# Nanobody mutations against ribosome-binding factor A

The target is ribosome-binding factor A from an unclassified member of Candidatus Omnitrophota.

Target sequence: MSRLERVAQQLKREISKILLSEVQDPRIGFLTVTNVKVSPDLRVAKVYYTILGDEKLRESTQEGLESATRYIRRLVAHRMKIKFIPEIRFYFDSELTRRLKVDKILDELRDETMEFDKEEDSSEQ

Starting nanobody, numbered sequentially along the chain: QVQLVESGGGLVQAGGSLRLSCAASGALTSLAVVTWFRQAPGKEREFVAAVLTNKPVTTYLPSVKGRFTISRDNAKNTVYLQMSSLKPEDTAVYYCGGQVLFLGLKPENYDYWGQGTQVTVSS

Predicted structure:
Amino acid sequence: MSRLERVAQQLKREISKILLSEVQDPRIGFLTVTNVKVSPDLRVAKVYYTILGDEKLRESTQEGLESATRYIRRLVAHRMKIKFIPEIRFYFDSELTRRLKVDKILDELRDETMEFDKEEDSSEQ
Amino acid sequence: QVQLVESGGGLVQAGGSLRLSCAASGALTSLAVVTWFRQAPGKEREFVAAVLTNKPVTTYLPSVKGRFTISRDNAKNTVYLQMSSLKPEDTAVYYCGGQVLFLGLKPENYDYWGQGTQVTVSS
Repeated sequence: MSRLERVAQQLKREISKILLSEVQDPRIGFLTVTNVKVSPDLRVAKVYYTILGDEKLRESTQEGLESATRYIRRLVAHRMKIKFIPEIRFYFDSELTRRLKVDKILDELRDETMEFDKEEDSSEQ
Repeated sequence: QVQLVESGGGLVQAGGSLRLSCAASGALTSLAVVTWFRQAPGKEREFVAAVLTNKPVTTYLPSVKGRFTISRDNAKNTVYLQMSSLKPEDTAVYYCGGQVLFLGLKPENYDYWGQGTQVTVSS
């Protein structure tokens, strides 16, 4: 596993925990982090997510995530021991394309581990 | 590692009220989501209501919205389902489920389940 992949996996885990336990903004509701991609220079982490809800809730969630970004980055810095803490940017996973992939992940969690995430990481590098 | 125990079920007349409790053996905040499901005889387990453990964000089955209220008390490590305007079709075993990380509201997403509590609404 490459250094970028290790950092991305750790960021996905830590950001998911922070969003669920440390961020009080009610605009951030039922949210799943689907993927994290880190730039080769480790300066930017793109965090992809889906939500349970409609388009209005999507817009509200994005606003909540953007207002919490500095706080989340600070918590990530405290919990991870890397030289550079990437800038964190949140992107809603495209409903048409990503919804199909998320549905497959949900169906596959009963029998298999995270093959969809691994395949997605490969296809987007 | 977390045990969930439901209580508060019973027999009630239509139009009545009940409050169900789901007590967690550890810190409620070790779970991201706590959810009530119900299962009537011969039917699949049905989502009823969910709450996030660290903020007052909830979602409900449309047929119970406005009649049921899910809430939490983190000091008591307990989630409640206040049911009012009960109908015979609300008769079911009610289950409390918990997820460590939120993956969705399907029963297979849940890491922990209670034993269930029977709610019977007479006409």

All structures and binding effects described here are computed and would need to be confirmed by experiment.

## Step 1: Ala32Gly + Leu52Ile + Val57Glu

With Ala32Gly + Leu52Ile + Val57Glu, predicted binding improves greatly over the starting design. In CDR2, binder Leu52 lies against Gly29 and Phe30 of a target loop, while Ile52 also reaches Leu20 on a target helix. Gly32 in CDR1 only grazes Leu20, which Ala32 contacted fully. Glu57 keeps the contact with target Phe30 and trades Pro26 for Gly29.

Elsewhere, binder Lys55 gains a hydrogen bond to the target's Leu19 backbone, binder Leu101 meets target Ser16, and binder Asn54 loses its hydrogen bond to the Leu20 backbone. The branched isoleucine may fit better between helix and loop, but no mutation can be credited individually. All three carry forward as the running best.

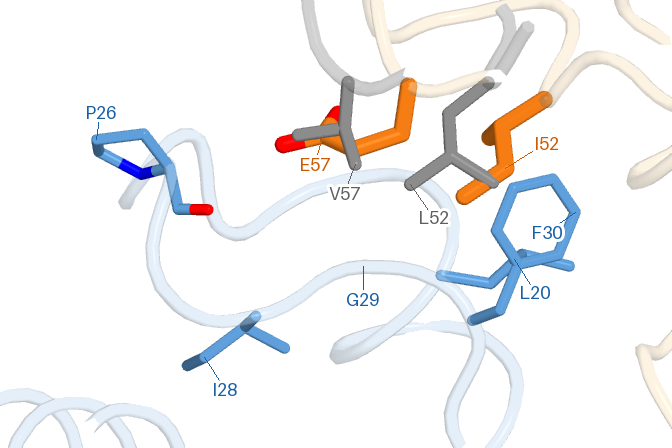
Leu52Ile and Val57Glu near target Leu20, Pro26, Ile28, Gly29 and Phe30, with old side chains gray, new ones orange and target residues blue. Throughout, dashed lines are the polar contacts of just the one model drawn; the text counts only contacts that most of the models share.

## Step 2: Leu103Asn

The predicted affinity conferred by Leu103Asn exceeds that of the running best. This CDR3 position barely brushes target Thr32 with either side chain, and binder Glu57 loses its contact with Gly29, so the contacts do not explain the gain. A polar amide may suit a partly exposed site better than leucine does. Asn103 carries forward.

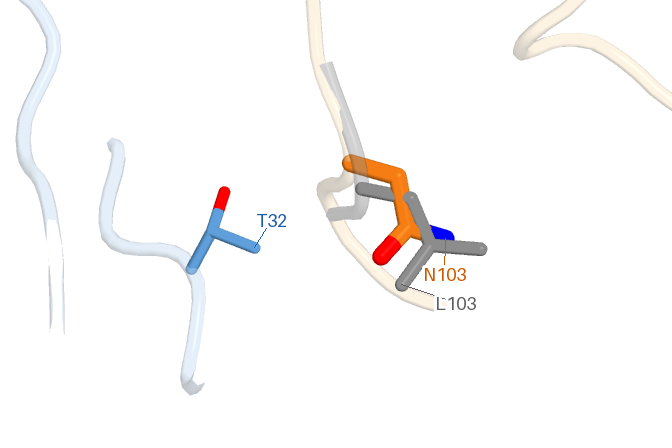
Leu103Asn beside target Thr32.

## Step 3: Asn54Lys

Relative to the running best, Asn54Lys makes the modelled interaction neither appreciably stronger nor weaker. Both side chains rest against Ser21 of the target helix, and neighboring binder Lys55 picks up a contact with Leu20. The site appears to tolerate a longer, charged residue without rewarding it. The mutation is not adopted here.

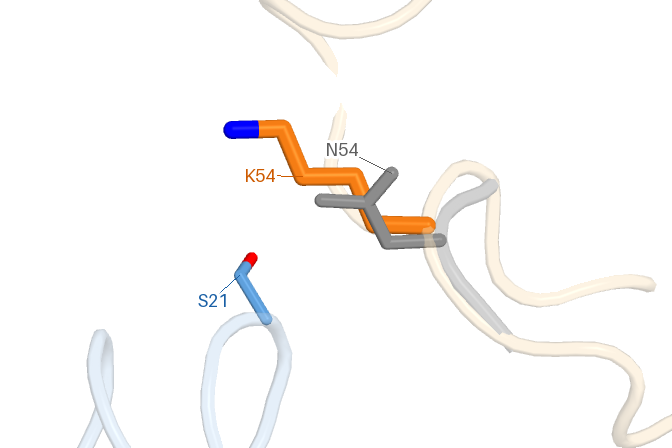
Asn54Lys beside target Ser21.

## Step 4: Thr29Ser

The Thr29Ser variant shows essentially no gain or loss in predicted binding. Neither residue at this CDR1 position makes a persistent contact with the target, so removing a methyl group probably goes unnoticed at the interface. Thr29 stays.

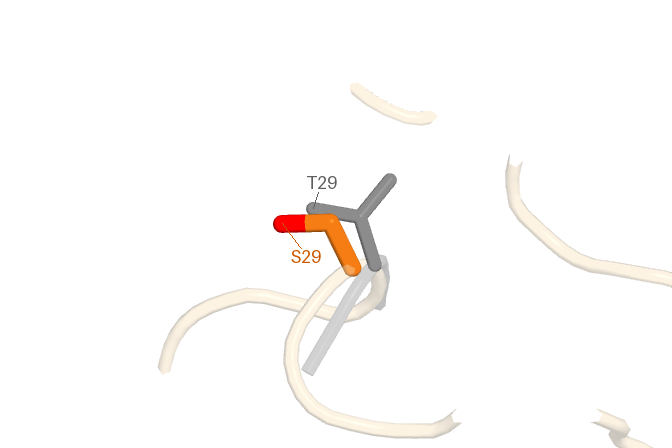
Thr29Ser, with no target residue near enough to be drawn.

## Step 5: Ile52Tyr + Phe102Leu + Leu105Val

Of the running best and the Ile52Tyr + Phe102Leu + Leu105Val variant, the better predicted binder is the running best, by a wide margin. The variant has no reliable bound arrangement, so only the old contacts can be examined. Binder Ile52 spans target Leu20, Gly29 and Phe30. In CDR3, Phe102 covers target Phe30, Leu31 and Leu52 and hydrogen-bonds through its backbone to Thr32, while Leu105 also leans on target Leu52. Enlarging one side chain and shrinking the others plausibly spoils this hydrophobic fit. The set is rejected.

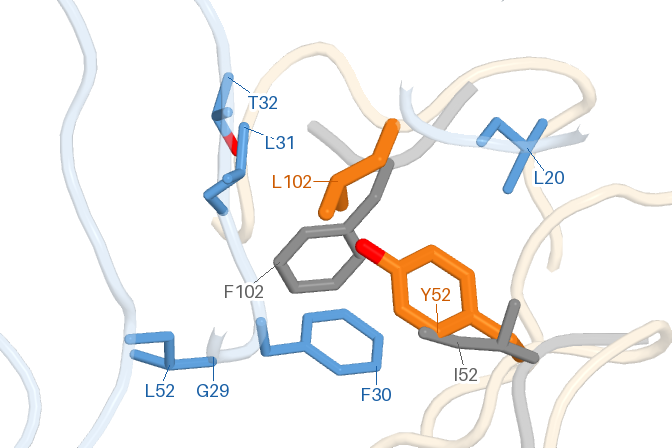
Phe102Leu and Ile52Tyr with target Leu20, Gly29, Phe30, Leu31, Thr32 and Leu52.

## Step 6: Leu101Asn + Phe102Met + Gly104Asn

With Leu101Asn + Phe102Met + Gly104Asn, predicted binding deteriorates sharply versus the running best. The complex cannot be modelled with confidence. In the running best, binder Leu101 lies along target Ser16 and Lys17, Phe102 covers the patch around Phe30, and Gly104 skims Thr32. Losing the nonpolar leucine, the aromatic ring or glycine's flexibility could each harm CDR3. None of these mutations is kept.

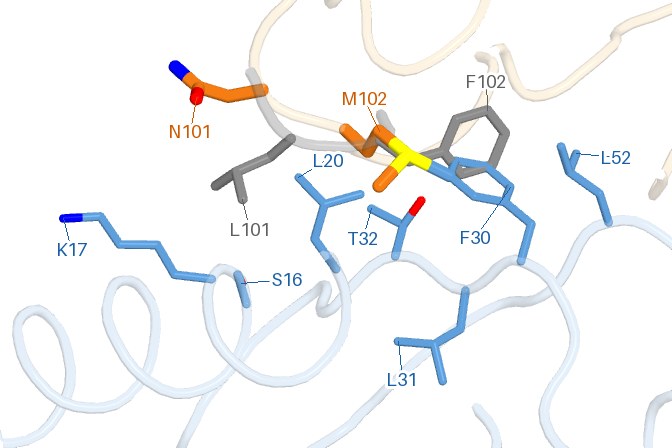
Phe102Met and Leu101Asn with target residues including Ser16, Lys17, Phe30, Leu31 and Leu52.

## Step 7: Leu31Val + Asn54Lys + Lys106Val

The computed affinity conferred by Leu31Val + Asn54Lys + Lys106Val exceeds that of the running best. Binder Lys54 keeps the contact with target Ser21 and now forms a backbone hydrogen bond to Gln24. Binder positions 31 in CDR1 and 106 in CDR3 have no lasting target contact before or after. Since Asn54Lys alone was neutral, the valines may help indirectly, perhaps by adjusting the loops, with or without a contribution from the lysine. All three carry forward.

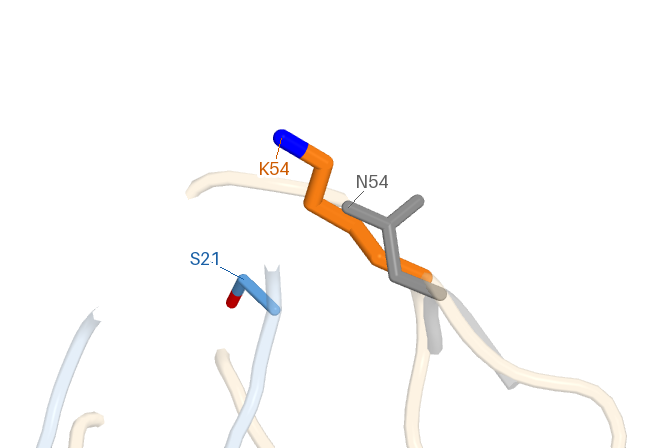
Asn54Lys next to target Ser21.

## Step 8: Ile52Gly

Relative to the running best, Ile52Gly makes the predicted interaction much weaker. No dependable pose emerges. Glycine removes the entire side chain that bridges target Leu20, Gly29 and Phe30, probably leaving a gap and loosening CDR2. As a single mutation, it shows that binder position 52 matters in its own right. Ile52 stays.

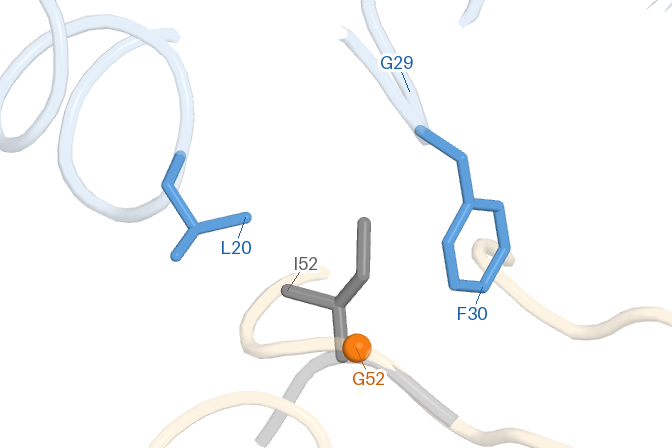
Ile52Gly near target Leu20, Gly29 and Phe30, with the variant overlaid on the earlier design's pose.

## Step 9: Gly104Ser

The Gly104Ser variant is predicted to bind the target far worse and is dropped. Serine, like glycine, makes only marginal contact with target Thr32, but binder Val33 in CDR1 loses its contact with Leu20. The local contacts do not account for so large a penalty. CDR3 may need a backbone conformation that glycine adopts most easily, which would also fit the result for the set containing Gly104Asn.

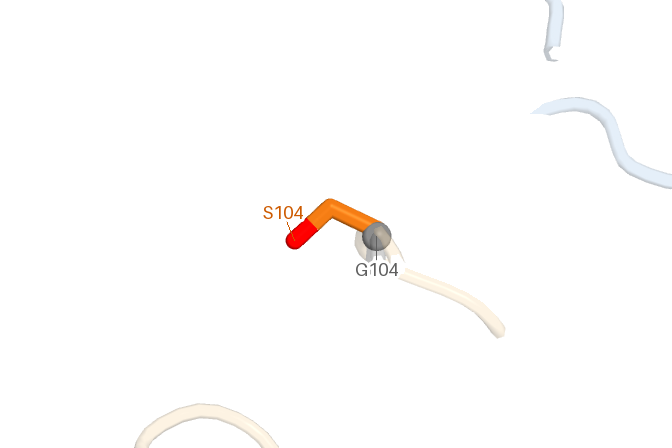
Gly104Ser, with the old binder overlaid on the new pose and no target residue close enough to be drawn.

## Step 10: Ile52Leu + Asn103Leu + Leu105Phe

Between the running best and the Ile52Leu + Asn103Leu + Leu105Phe variant, the prediction strongly favors the running best. Binder Leu52 retains target Gly29 and Phe30 but misses Leu20. Asn103, which by now rests against target Thr32, gives way to a leucine that hardly reaches it. Phe105 touches target Phe30 as well as target Leu52.

Meanwhile, binder Phe102 loses its contact with target Leu52 and its backbone hydrogen bond to Thr32, and the bond from binder Lys54 to Gln24 disappears. The new ring may displace Phe102, although either reversion could also contribute. The set is discarded.

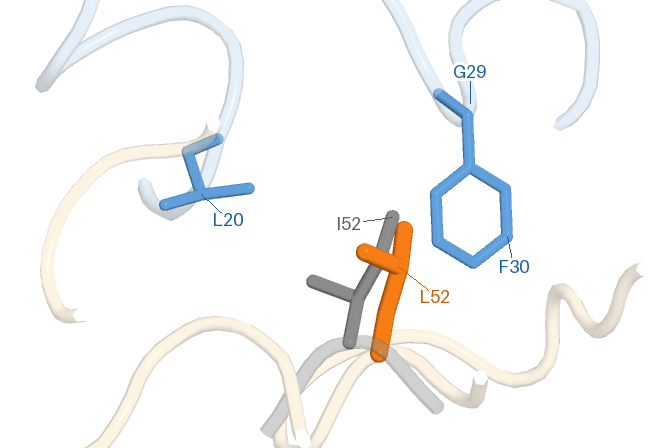
Ile52Leu with target Leu20, Gly29 and Phe30.

## Step 11: Leu101Phe

With Leu101Phe, predicted binding deteriorates versus the running best. Phenylalanine contacts target Ser16 and Lys17 just as leucine does, so the contacts leave the decline unexplained. A broad, rigid ring may sit less comfortably on this polar stretch of helix. Leu101 stays.

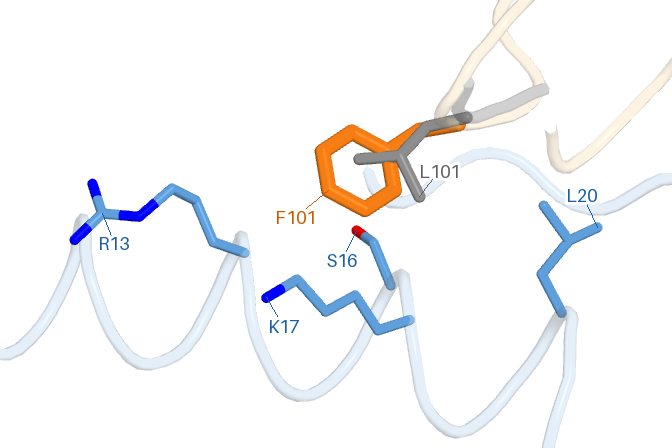
Leu101Phe beside target Arg13, Ser16, Lys17 and Leu20.

## Step 12: Gly32Ala + Ile52Leu + Asn103Leu

The predicted affinity conferred by Gly32Ala + Ile52Leu + Asn103Leu trails far behind that of the running best. The variant cannot be placed reliably on the target. All three mutations restore starting residues, affecting the binder's approach to target Leu20, its packing on Gly29 and Phe30, and its contact with Thr32. The loss agrees with the gains in steps 1 and 2, and the reversions are rejected.

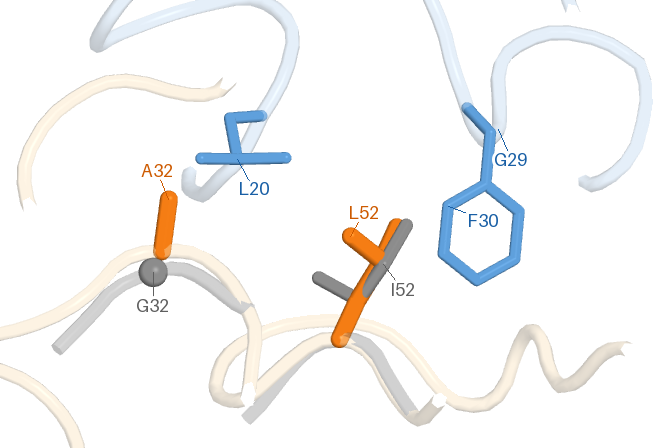
Ile52Leu and Gly32Ala near target Leu20, Gly29 and Phe30, with the variant overlaid on the earlier design's pose.

## Step 13: Gly32Ala + Ile52Leu + Pro56Arg

Relative to the running best, Gly32Ala + Ile52Leu + Pro56Arg makes the computed interaction much weaker. The bound arrangement is again uncertain, even with Asn103 retained. Binder Pro56 has no steady target contact, though it may stiffen CDR2 next to Lys55. The mutations shared with step 12, at binder positions 32 and 52 facing target Leu20, are a plausible common cause. The running best stands.

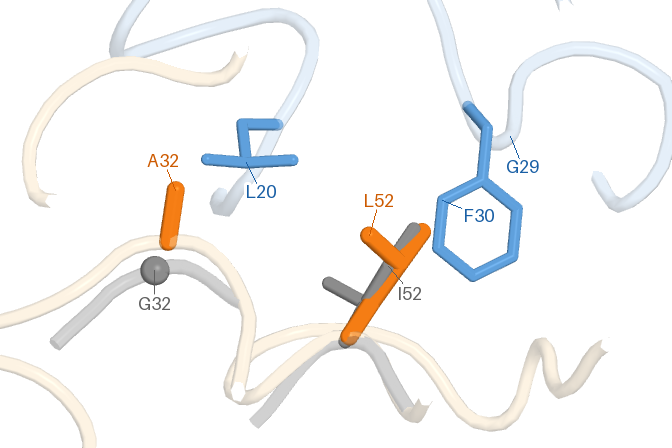
Ile52Leu and Gly32Ala in this variant, placed on the earlier design's pose beside target Leu20, Gly29 and Phe30.

## Step 14: Ile52Leu + Lys54Gly + Asn103Arg

The Ile52Leu + Lys54Gly + Asn103Arg variant is expected to bind the target worse and is dropped. Binder Gly54 preserves the backbone hydrogen bond to target Gln24 but loses the contact with Ser21, and Arg103 only grazes Thr32. Here binder Leu52 reaches target Leu20 as well as Gly29 and Phe30, so leucine does not inevitably miss the helix. That may be why the loss is milder than in the other Ile52Leu variants, although the individual effects cannot be separated.

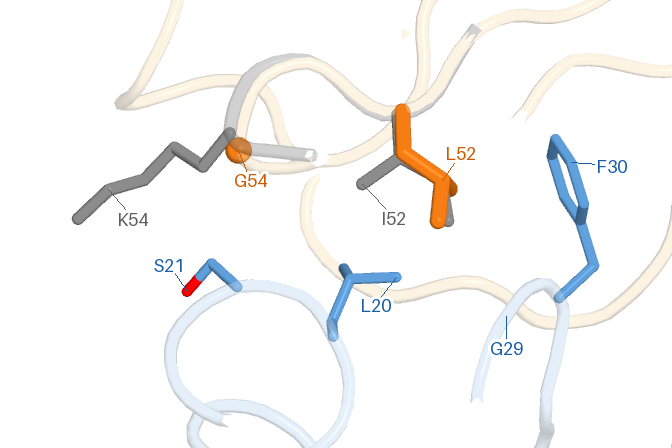
Ile52Leu and Lys54Gly with target Leu20, Ser21, Gly29 and Phe30.

## Step 15: Val33Leu + Thr59Trp + Phe102Ala

Of the running best and the Val33Leu + Thr59Trp + Phe102Ala variant, the running best is by far the better predicted binder. Modelling yields no convincing complex for the variant. Binder Val33 contacts target Leu20, and Thr59 in CDR2 contacts target Phe30 and Leu52, so larger residues may crowd both sites. Alanine also strips away the Phe102 ring that covers target Phe30, Leu31 and Leu52. Any of these could be responsible, and none is kept.

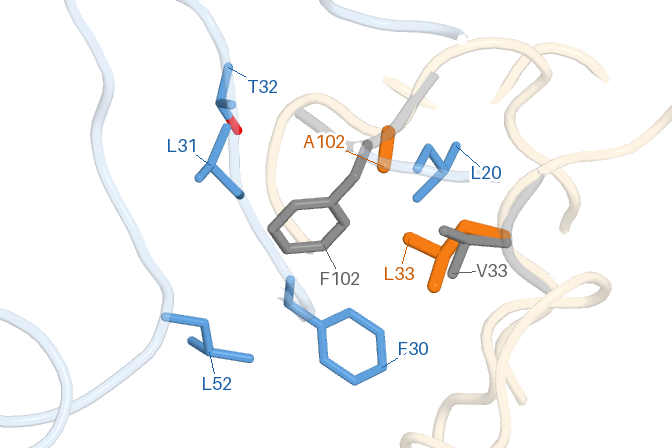
Phe102Ala and Val33Leu near target Leu20, Phe30, Leu31, Thr32 and Leu52, with the variant overlaid on the earlier design's pose.

## Step 16: Thr29Ser + Gly32Ala + Ile52Leu

With Thr29Ser + Gly32Ala + Ile52Leu, predicted binding deteriorates greatly versus the running best. Binder Ser29 makes no lasting contact, and Ala32 skims target Leu20 as glycine did. Binder Leu52 and Val33 both lose Leu20, Leu101 loses target Ser16, and Lys54 loses its hydrogen bond to Gln24, suggesting a looser hold on the helix. Because Thr29Ser alone was neutral earlier, the reversions at 32 and 52 are the likelier cause. The set is rejected.

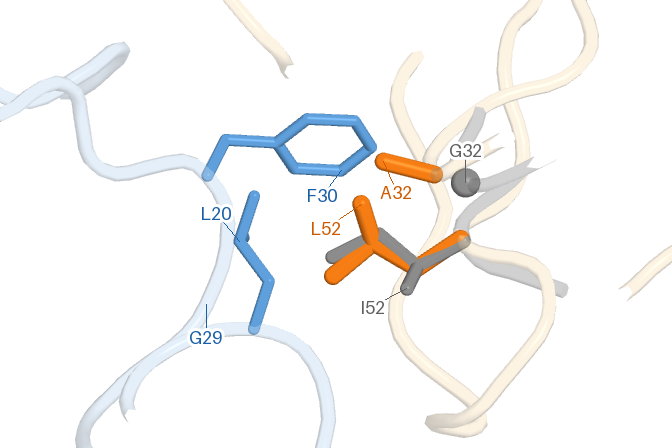
Ile52Leu and Gly32Ala near target Leu20, Gly29 and Phe30, with the old binder overlaid on the new pose.

## Step 17: Ala50Leu

The modelled affinity conferred by Ala50Leu falls far short of that of the running best. No trustworthy pose is found. The methyl group of binder Ala50, in CDR2, sits directly against target Phe30, and leucine probably takes up room that the ring needs. Ala50 stays.

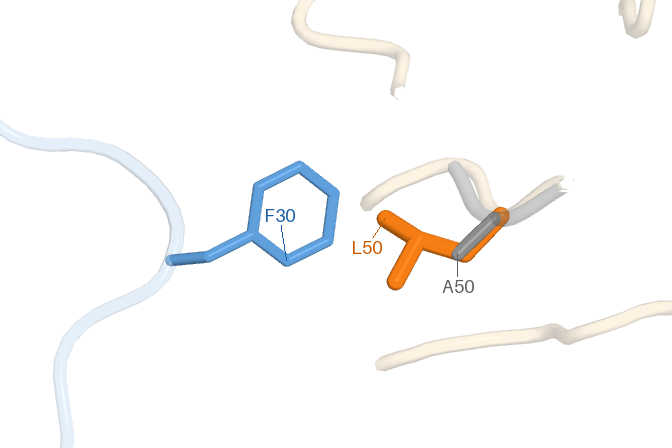
Ala50Leu beside target Phe30, with the variant overlaid on the earlier design's pose.

## Step 18: Val51Trp

Relative to the running best, Val51Trp makes the predicted interaction much weaker. The variant has no well-defined position on the target. Binder Val51 scarcely touches target Phe30, so lost contact is an unlikely explanation. Tryptophan may instead distort the CDR2 strand that presents Ala50 and Ile52. Val51 stays.

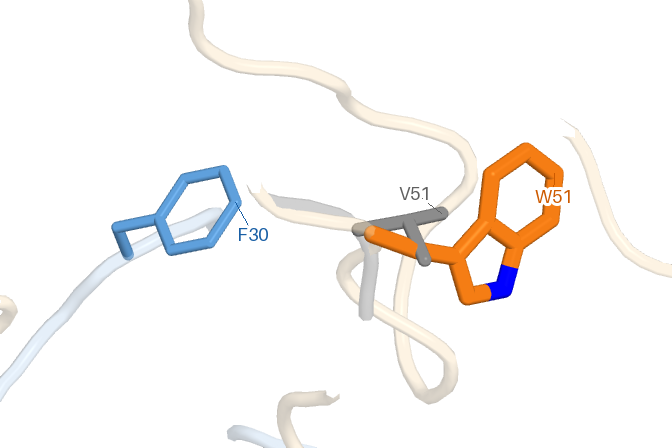
Val51Trp near target Phe30, with the variant overlaid on the earlier design's pose.

## The best design and what the target favors

The best design overall comes from step 7 and carries Leu31Val + Ala32Gly + Leu52Ile + Asn54Lys + Val57Glu + Leu103Asn + Lys106Val. It is predicted to bind far better than the starting nanobody, with a confidently modelled interface.

Final sequence: QVQLVESGGGLVQAGGSLRLSCAASGALTSVGVVTWFRQAPGKEREFVAAVITKKPETTYLPSVKGRFTISRDNAKNTVYLQMSSLKPEDTAVYYCGGQVLFNGLVPENYDYWGQGTQVTVSS

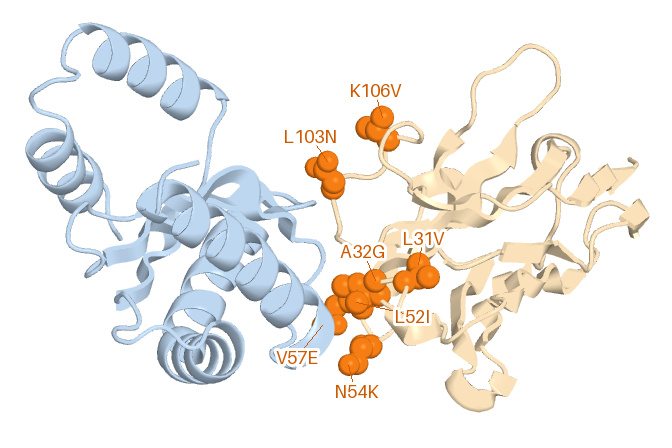
The final complex, with the target pale blue, the binder pale orange and side chains that differ from the start as orange spheres.

The predictions favor a closely fitted, largely hydrophobic surface around target Leu20, Phe30 and Leu52. On the binder, this means a small Ala50 against Phe30 and a branched Ile52 bridging Phe30 and Leu20, preferably paired with Gly32. Val33 and Leu101 provide aliphatic contacts to the helix, while aromatic Phe102, Leu105 and compact Thr59 meet target Leu52. The support for Gly32, Val33, Thr59, Phe102 and Leu105 comes only from combined mutations.

Polar residues complete the modelled interface. Binder Lys55, which is never varied, hydrogen-bonds to the target backbone at Leu19, Val23 and Ile28, and the backbones of binder residues 54 and 102 bond to target Gln24 and Thr32. Asparagine is preferred to leucine at binder position 103, and position 54 accepts asparagine or lysine.

The predictions argue against extra bulk at binder positions 50, 51 and 101, against removing the side chain at 52, and against replacing Gly104. Every variant that replaces Ile52 or Phe102 fares worse, and larger hydrophobic residues bring no predicted benefit wherever they are tried.